An aspartate on a helix of YafP, a putative N-acetyltransferase from Lactobacillus brevis KB290, presents a negative charge right beside a hydrophobic leucine. The starting binder, a 125-residue nanobody, covers this helix and reaches a nearby strand with its CDR3 loop. All structures and binding changes described here are computed predictions, not experimental observations.

Target sequence: MRLKTYEAKDLFDAYQLFRETVQKVNSHDYSPAQITAWLGPDTPAVQAKWQATLLDHQTYTAWQDDELVGFADMTSTGYLDRLYVSADHQGEGIGRELVTALEQAIPVSQYETAASITARPFFMAQGYQVIKQNTVVRDSVAMANFSMVKKANK

Starting nanobody: QVQLVESGGGVVQPGRSLRLSCAASGSTSRISRMGWYRQAPGKQRELVASISTGNGNTNYADSVKGRFTISRDNSKNTMYLQMNSLKPEDTAVYYCYALVRLLYPTPFGGYDLYWGQGTQVTVSS

The predicted pose of the binder on its target:
Amino acid sequence: MRLKTYEAKDLFDAYQLFRETVQKVNSHDYSPAQITAWLGPDTPAVQAKWQATLLDHQTYTAWQDDELVGFADMTSTGYLDRLYVSADHQGEGIGRELVTALEQAIPVSQYETAASITARPFFMAQGYQVIKQNTVVRDSVAMANFSMVKKANK
Amino acid sequence: QVQLVESGGGVVQPGRSLRLSCAASGSTSRISRMGWYRQAPGKQRELVASISTGNGNTNYADSVKGRFTISRDNSKNTMYLQMNSLKPEDTAVYYCYALVRLLYPTPFGGYDLYWGQGTQVTVSS
Repeated sequence: MRLKTYEAKDLFDAYQLFRETVQKVNSHDYSPAQITAWLGPDTPAVQAKWQATLLDHQTYTAWQDDELVGFADMTSTGYLDRLYVSADHQGEGIGRELVTALEQAIPVSQYETAASITARPFFMAQGYQVIKQNTVVRDSVAMANFSMVKKANK
Repeated sequence: QVQLVESGGGVVQPGRSLRLSCAASGSTSRISRMGWYRQAPGKQRELVASISTGNGNTNYADSVKGRFTISRDNSKNTMYLQMNSLKPEDTAVYYCYALVRLLYPTPFGGYDLYWGQGTQVTVSS
């Protein structure tokens, strides 16, 4: 498994991995209506915004051979925006390596994320702590997530 | 509320150069990235180049690397695309875009993407 900096040519693989992972993994903790609302429509406008934000953030991709198996991005302020690991490669430490690399690349006093029900135990294992449970609404569908923080230590 | 105006398009012979400009106006202080897409007839819009307003990091499509250079004039809120060694396959409408941070981001989005109206580049014969 090899980490690379995101490149614009990776958009299709990253976006498809996001959609597949949400459908296959997050569906264990969210209803079909919630999964549909989370994914949203797959349009050129949505993909263009994904491209622009992935290029603007610190973004790493994880590869096994020529297969994309994960990616994650973080803003310059230490907000971990996205983390997705292939449904076929869960539990292989890919998420930990991605988060570790992002935190090393962006040294701030406190890291933040909004974790799904699915991802909450993973982020707790990385040293994040829940500070608030949220109800978020998208397309008139309510779903839960968790604001989490990690203070950077020596 | 960001407005983008492209200029500098035209008709040129293969091997020649053009420089595109994109002037940004309105709420420009939250622009985090600007760039260019292009769309040839019958094809999907594709990313050409982009530049961060913060650290100046650039990105280029493989098809234009070494020929095109994106740059930005911070004092004028204007972005440029220098297009050298133009080929017929570079013929397209070129669209400027700007990624703008929302003042009040949500868990599903912290940015808006704004587009210009496009400028035609034609590399003929």

Numbering runs sequentially along each chain rather than by an antibody scheme. Each variant mutates the best binder so far, called the parent sequence.

## Proline 107 to histidine

Pro107 in CDR3 rests against the target's Val136. With histidine in place, predicted binding falls sharply. No reliable complex emerges; the loop may need proline's rigidity or its compact, nonpolar ring.

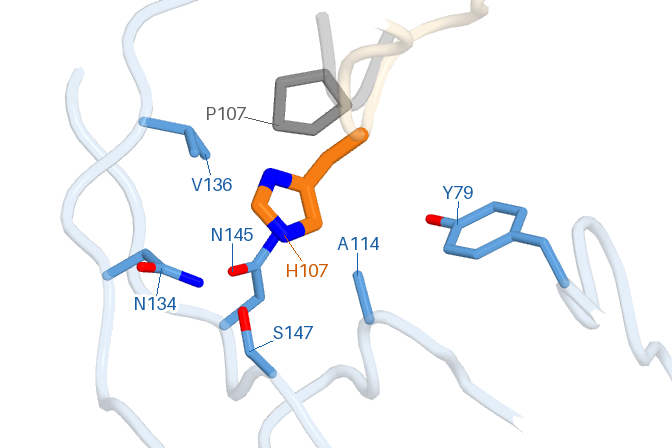
Proline 107 (gray) to histidine (orange), with target residues in blue, including Asn134, Val136 and Asn145. Only one of the repeated predictions is pictured each time, with dashes for its possible hydrogen bonds; a bond that most other predictions lack is treated as absent in the text.

## Tyrosine 111 to asparagine

Tyr111 in CDR3 lies against target Thr53 and His57, hydrogen-bonds to His57, and makes a backbone hydrogen bond to target Lys49. The asparagine mutant looks like a large step backward in the model. Its placement is uncertain, plausibly because a short amide cannot replace the ring's packing surface.

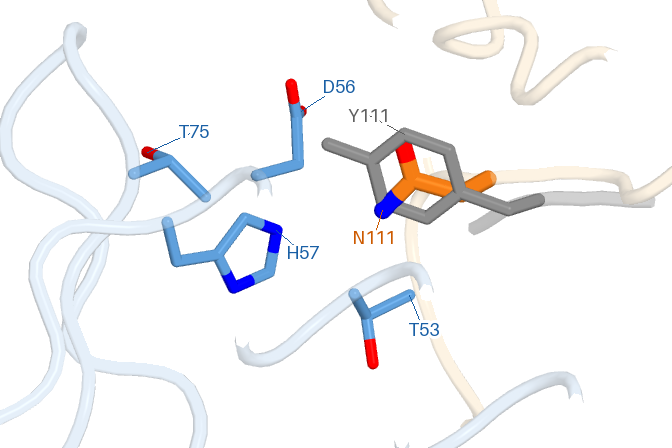
Tyrosine 111 to asparagine, beside target Thr53, Asp56 and His57.

## Leucine 113 to phenylalanine

Leu113 in CDR3 contacts Ala48 and Lys49 on the target helix. With phenylalanine here, computed affinity drops far below that of the parent sequence. The variant has no dependable binding mode, and the rigid ring may be too bulky.

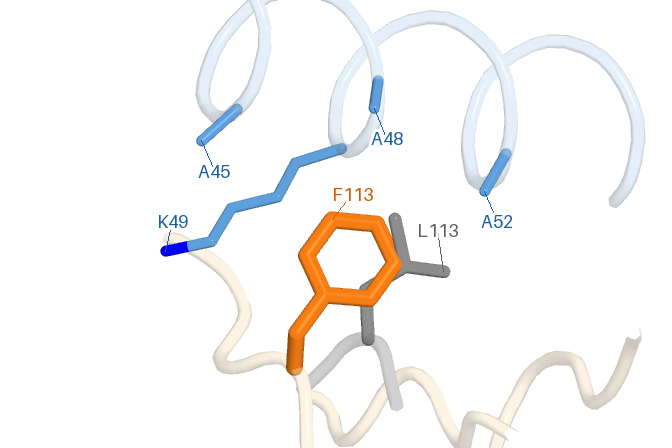
Leucine 113 to phenylalanine, near target Ala48, Lys49 and Ala52.

## Serine 52 to asparagine

Ser52 in CDR2 only grazes target Asp56. The asparagine variant is predicted to bind far more weakly than the parent sequence. It cannot be docked with confidence, which suggests that even a marginal contact position can have little room to spare.

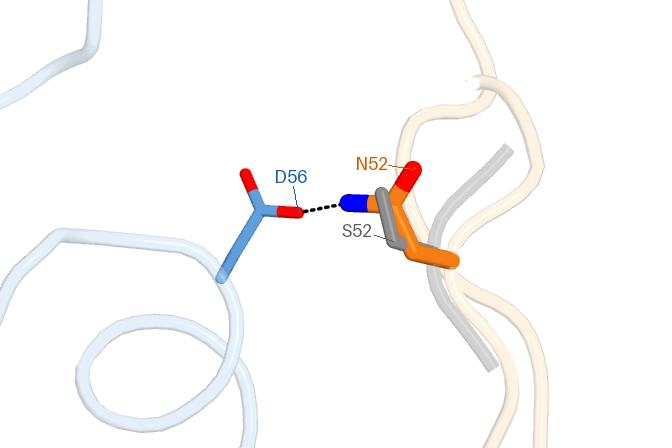
Serine 52 to asparagine, near target Asp56.

## Serine 32 to arginine

Ser32 in CDR1 hydrogen-bonds to target Asp56. Arginine is favorable for predicted binding and enters the parent sequence. Arg32 packs against Asp56 and forms a salt bridge with it, while the binder's Arg33 gives up both of those contacts. Since the bridge merely changes hands, the gain may come from a longer polar side chain reaching the aspartate more comfortably.

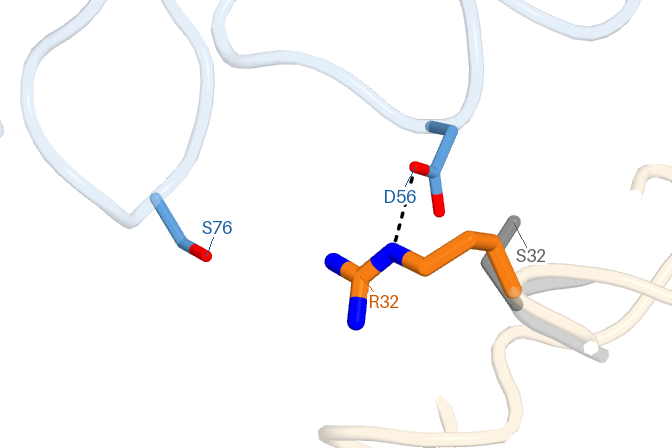
Serine 32 to arginine, with target Asp56 and Ser76.

## Aspartate 112 to glutamate

Asp112 in CDR3 scarcely reaches target Lys49. The glutamate variant performs better than the parent sequence in the model and replaces it. Glu112 forms a salt bridge with Lys49, probably because the extra methylene brings the same charge within range.

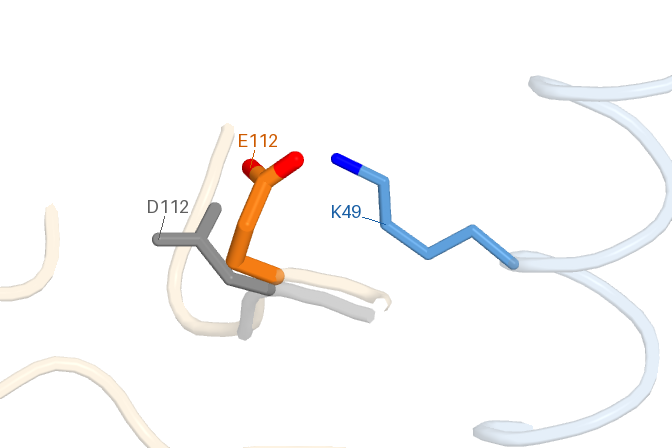
Aspartate 112 to glutamate, with target Lys49.

## Leucine 113 to valine

The binder's Leu113 sits against target Ala48 and Lys49. With valine in place, expected binding falls steeply. No convincing pose is found; a shorter side chain, branched next to the backbone, may fail to reach the helix.

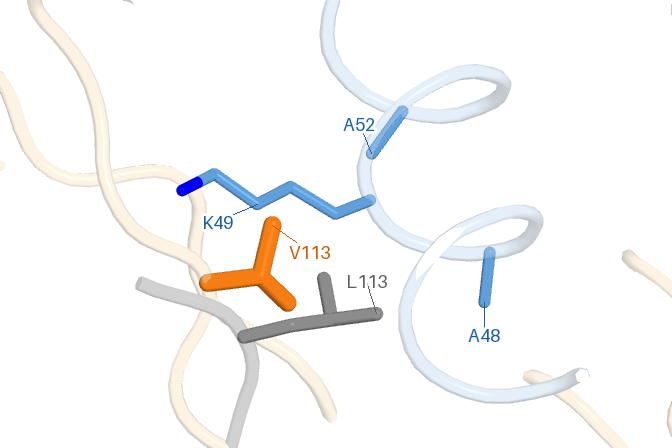
Leucine 113 to valine, near target Ala48, Lys49 and Ala52.

## Phenylalanine 108 to tyrosine

Phe108 in CDR3 touches target Trp38, Val136, Arg138 and Met143. The tyrosine mutant looks like an improvement in predicted binding and is carried forward. Of those partners Tyr108 keeps only Arg138, but it hydrogen-bonds to both the backbone and side chain of Asp139 in a target loop. Elsewhere, binder Pro107 gains contact with target Val137, and binder Glu112 loses its salt bridge. The new hydroxyl seems to suit this polar spot well enough to offset the losses.

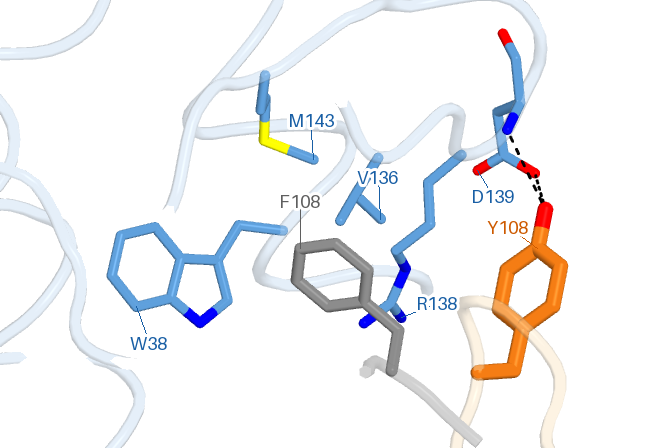
Phenylalanine 108 to tyrosine, among target Trp38, Val136, Arg138, Asp139 and Met143.

## Serine 50 to glycine and leucine 113 to methionine

Ser50 in CDR2 brushes target Leu55, while binder Leu113 contacts target Ala48 and Lys49. With both mutations, computed affinity increases, and the pair joins the parent sequence. Gly50 makes no lasting target contact; Met113 keeps leucine's partners and adds target Ala52. Binder Arg33 also gains Ala52 but loses its hydrogen bond to the Leu55 backbone, and binder Tyr37 and Asn59 leave Ala48 and Leu55, respectively. A flexible, unbranched methionine may follow the helix surface well, although neither mutation can be credited alone.

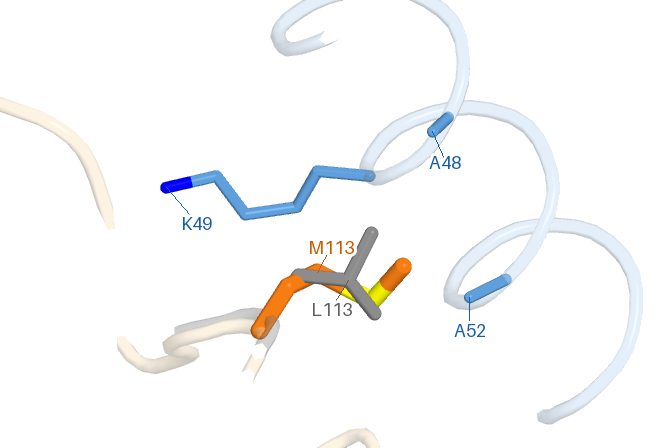
Leucine 113 to methionine, near target Ala48, Lys49 and Ala52.

## Arginine 32 to asparagine

The binder's Arg32 holds target Asp56 through packing and a salt bridge. The asparagine variant is expected to bind about as strongly as the parent sequence, which keeps arginine. Asn32 hydrogen-bonds to Asp56, and binder Tyr97 picks up target Ala52. A positive charge therefore appears dispensable at this position.

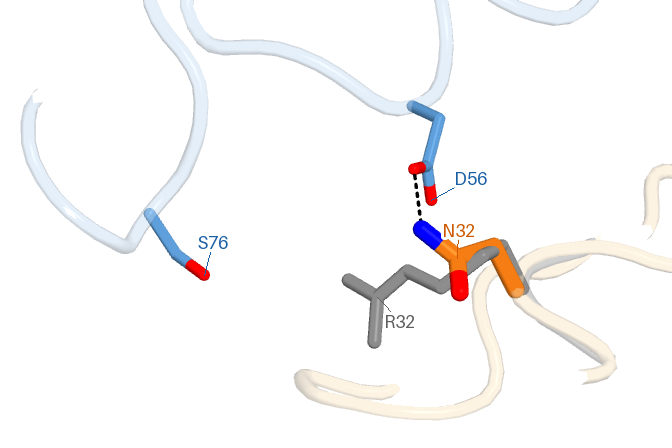
Arginine 32 to asparagine, with target Asp56 and Ser76.

## Serine 52 to methionine

The binder's Ser52 now lightly touches target Leu55 and Asp56. Methionine is strongly unfavorable for modelled binding. The complex is poorly defined, consistent with crowding by a larger side chain.

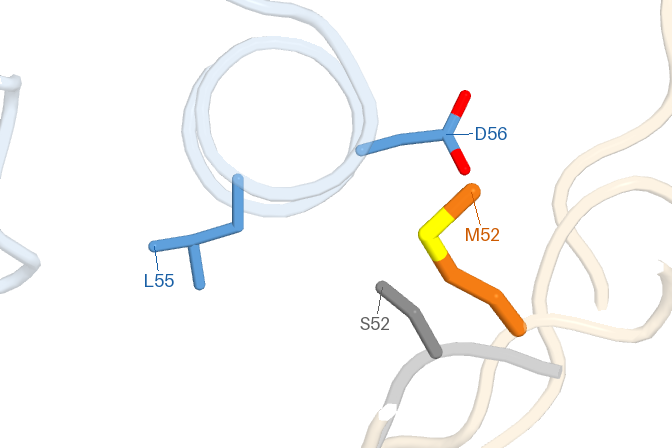
Serine 52 to methionine, near target Leu55 and Asp56.

## Arginine 33 to lysine

Arg33 in CDR1 lies across target Ala52 and Leu55. The lysine variant is predicted to perform far worse than the parent sequence. Lys33 keeps both partners and binder Asn59 regains Leu55, so the contacts do not explain the loss. Conserving charge is apparently not enough.

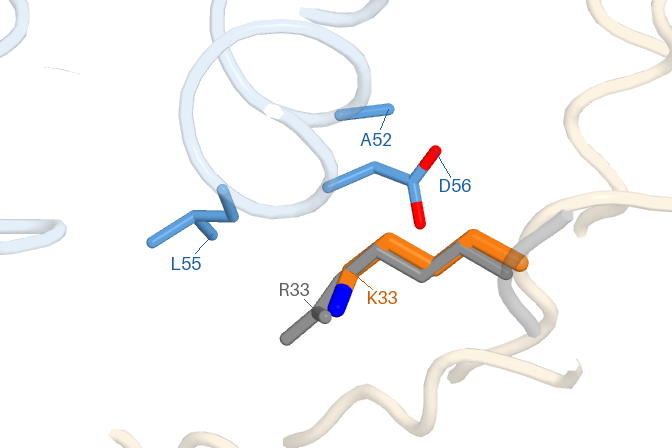
Arginine 33 to lysine, beside target Ala52, Leu55 and Asp56.

## Tyrosine 111 to glutamine

The binder's Tyr111 engages target Lys49, Thr53 and His57. With glutamine in place, computed binding falls a long way. Gln111 retains the hydrogen bonds and the Thr53 contact, and adds a bond to target Asp56, but no longer packs against His57. Other binder contacts shift both ways: Glu112 recovers its salt bridge, for example, while Tyr108 loses its bond to the backbone of target Asp139. Extra polar contacts seem a poor substitute for the ring.

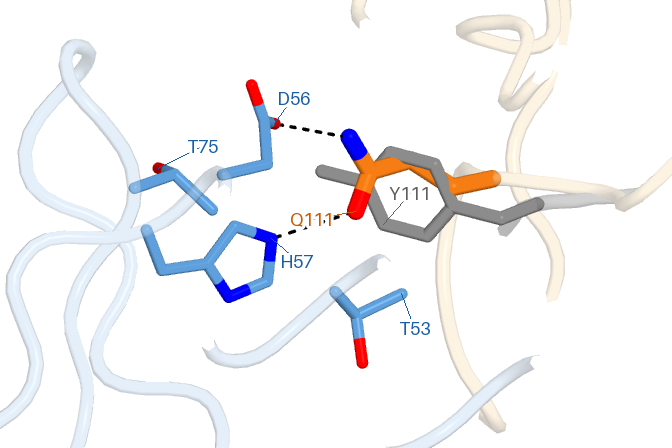
Tyrosine 111 to glutamine, beside target Thr53, Asp56 and His57.

## Serine 52 to lysine

The binder's Ser52 sits at the fringe of target Leu55 and Asp56. With lysine here, predicted affinity decreases relative to the parent sequence. Yet Lys52 packs against Asp56, bonds to its backbone and forms a salt bridge with it, while binder Tyr37 and Leu99 gain contacts. Charge pairing may repay only part of the cost of fitting a long side chain.

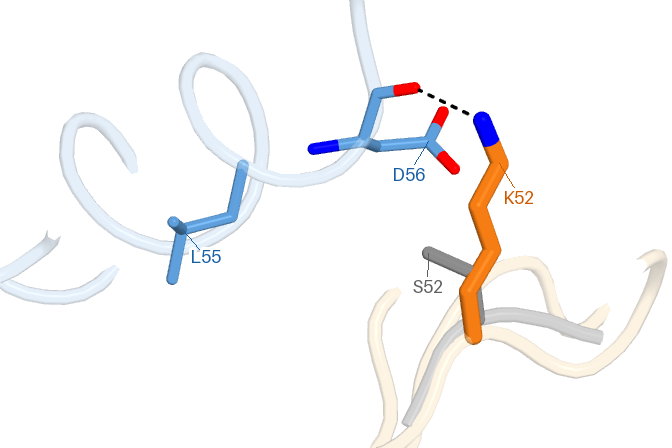
Serine 52 to lysine, near target Leu55 and Asp56.

## Serine 52 to phenylalanine

An aromatic ring replaces binder Ser52, which skims target Leu55 and Asp56. The mutation is highly unfavorable for predicted binding. No trustworthy pose results, presumably because the ring adds bulk without lysine's compensating charge.

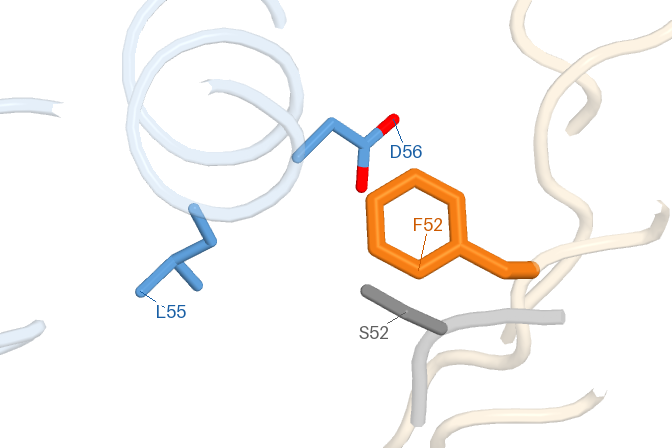
Serine 52 to phenylalanine, near target Leu55 and Asp56.

## Leucine 99 to asparagine

Leu99 in CDR3 covers target Ala52 and Thr53. In the model, the asparagine variant performs much worse than the parent sequence. Its binding geometry is unresolved; an amide probably pairs poorly with the methyl groups of these residues.

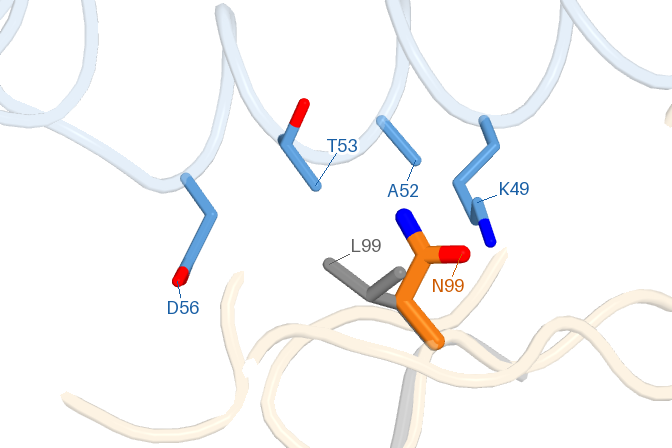
Leucine 99 to asparagine, laid onto the parent sequence's pose, near target Lys49, Ala52, Thr53 and Asp56.

## Leucine 99 to tyrosine

Tyrosine replaces the same binder leucine over target Ala52 and Thr53. With it in place, expected binding falls heavily. The model settles on no clear arrangement, and the likely difficulty is a ring too large for the space leucine fills.

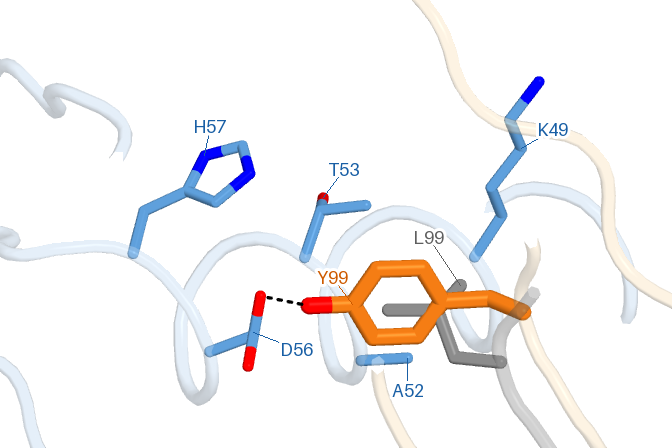
Leucine 99 to tyrosine, near target Ala52, Thr53, Asp56 and His57.

## Tyrosine 111 to leucine

The binder's Tyr111 packs against target Thr53 and His57 and bonds to His57 and Lys49. The leucine mutant looks like a step backward in predicted affinity. Leu111 keeps the backbone bond and the Thr53 contact but loses His57 entirely. Binder Glu112 regains its salt bridge, while Pro107 and Tyr108 lose some packing. The penalty is milder than with either amide, suggesting that hydrophobic bulk does part of tyrosine's job.

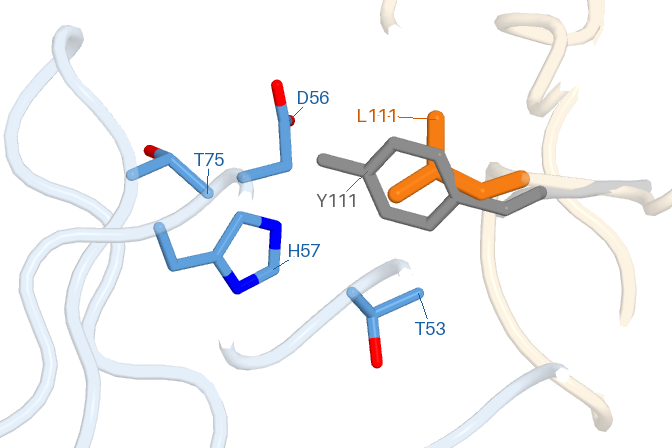
Tyrosine 111 to leucine, beside target Thr53, Asp56 and His57.

## The resulting interface

The best design combines serine 32 to arginine, serine 50 to glycine, phenylalanine 108 to tyrosine, aspartate 112 to glutamate and leucine 113 to methionine. It is predicted to bind far better than the starting nanobody, with a confidently modelled interface.

Final sequence: QVQLVESGGGVVQPGRSLRLSCAASGSTSRIRRMGWYRQAPGKQRELVAGISTGNGNTNYADSVKGRFTISRDNSKNTMYLQMNSLKPEDTAVYYCYALVRLLYPTPYGGYEMYWGQGTQVTVSS

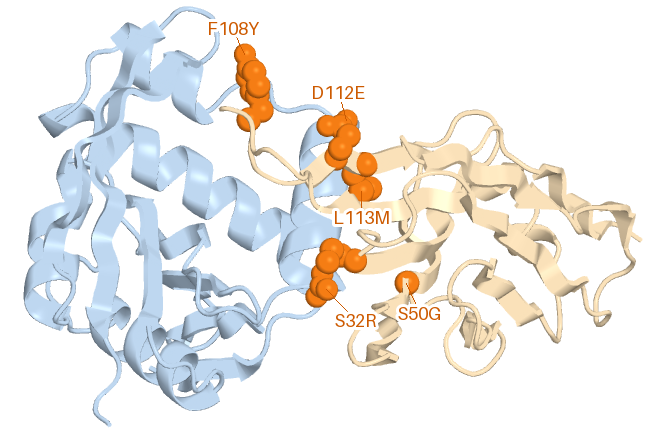
The final complex, with the target pale blue, the binder pale orange and side chains that differ from the start as orange spheres.

Along the target helix, the predictions favor closely fitted nonpolar side chains: binder Leu99 on target Ala52 and Thr53, and binder Met113, tested only with Gly50, on target Ala48, Lys49 and Ala52. Framework Leu47 and Trp115 add contacts with target Gln51 and Ala48. Tyrosines are preferred where packing and hydrogen bonding meet, at 111 against target His57 and at 108 against target Arg138 and Asp139, with Pro107 resting on the adjoining target strand.

Target Asp56 is served about equally by arginine or asparagine at binder position 32, whereas position 33 favors arginine over lysine. Glutamate is preferred to aspartate at 112, although its salt bridge is absent from the final complex. The predictions argue against enlarging the binder's Ser52, replacing Pro107 or Tyr111, placing valine or phenylalanine at 113, or placing asparagine or tyrosine at 99. At this site, size and shape appear to matter more than added polar contacts.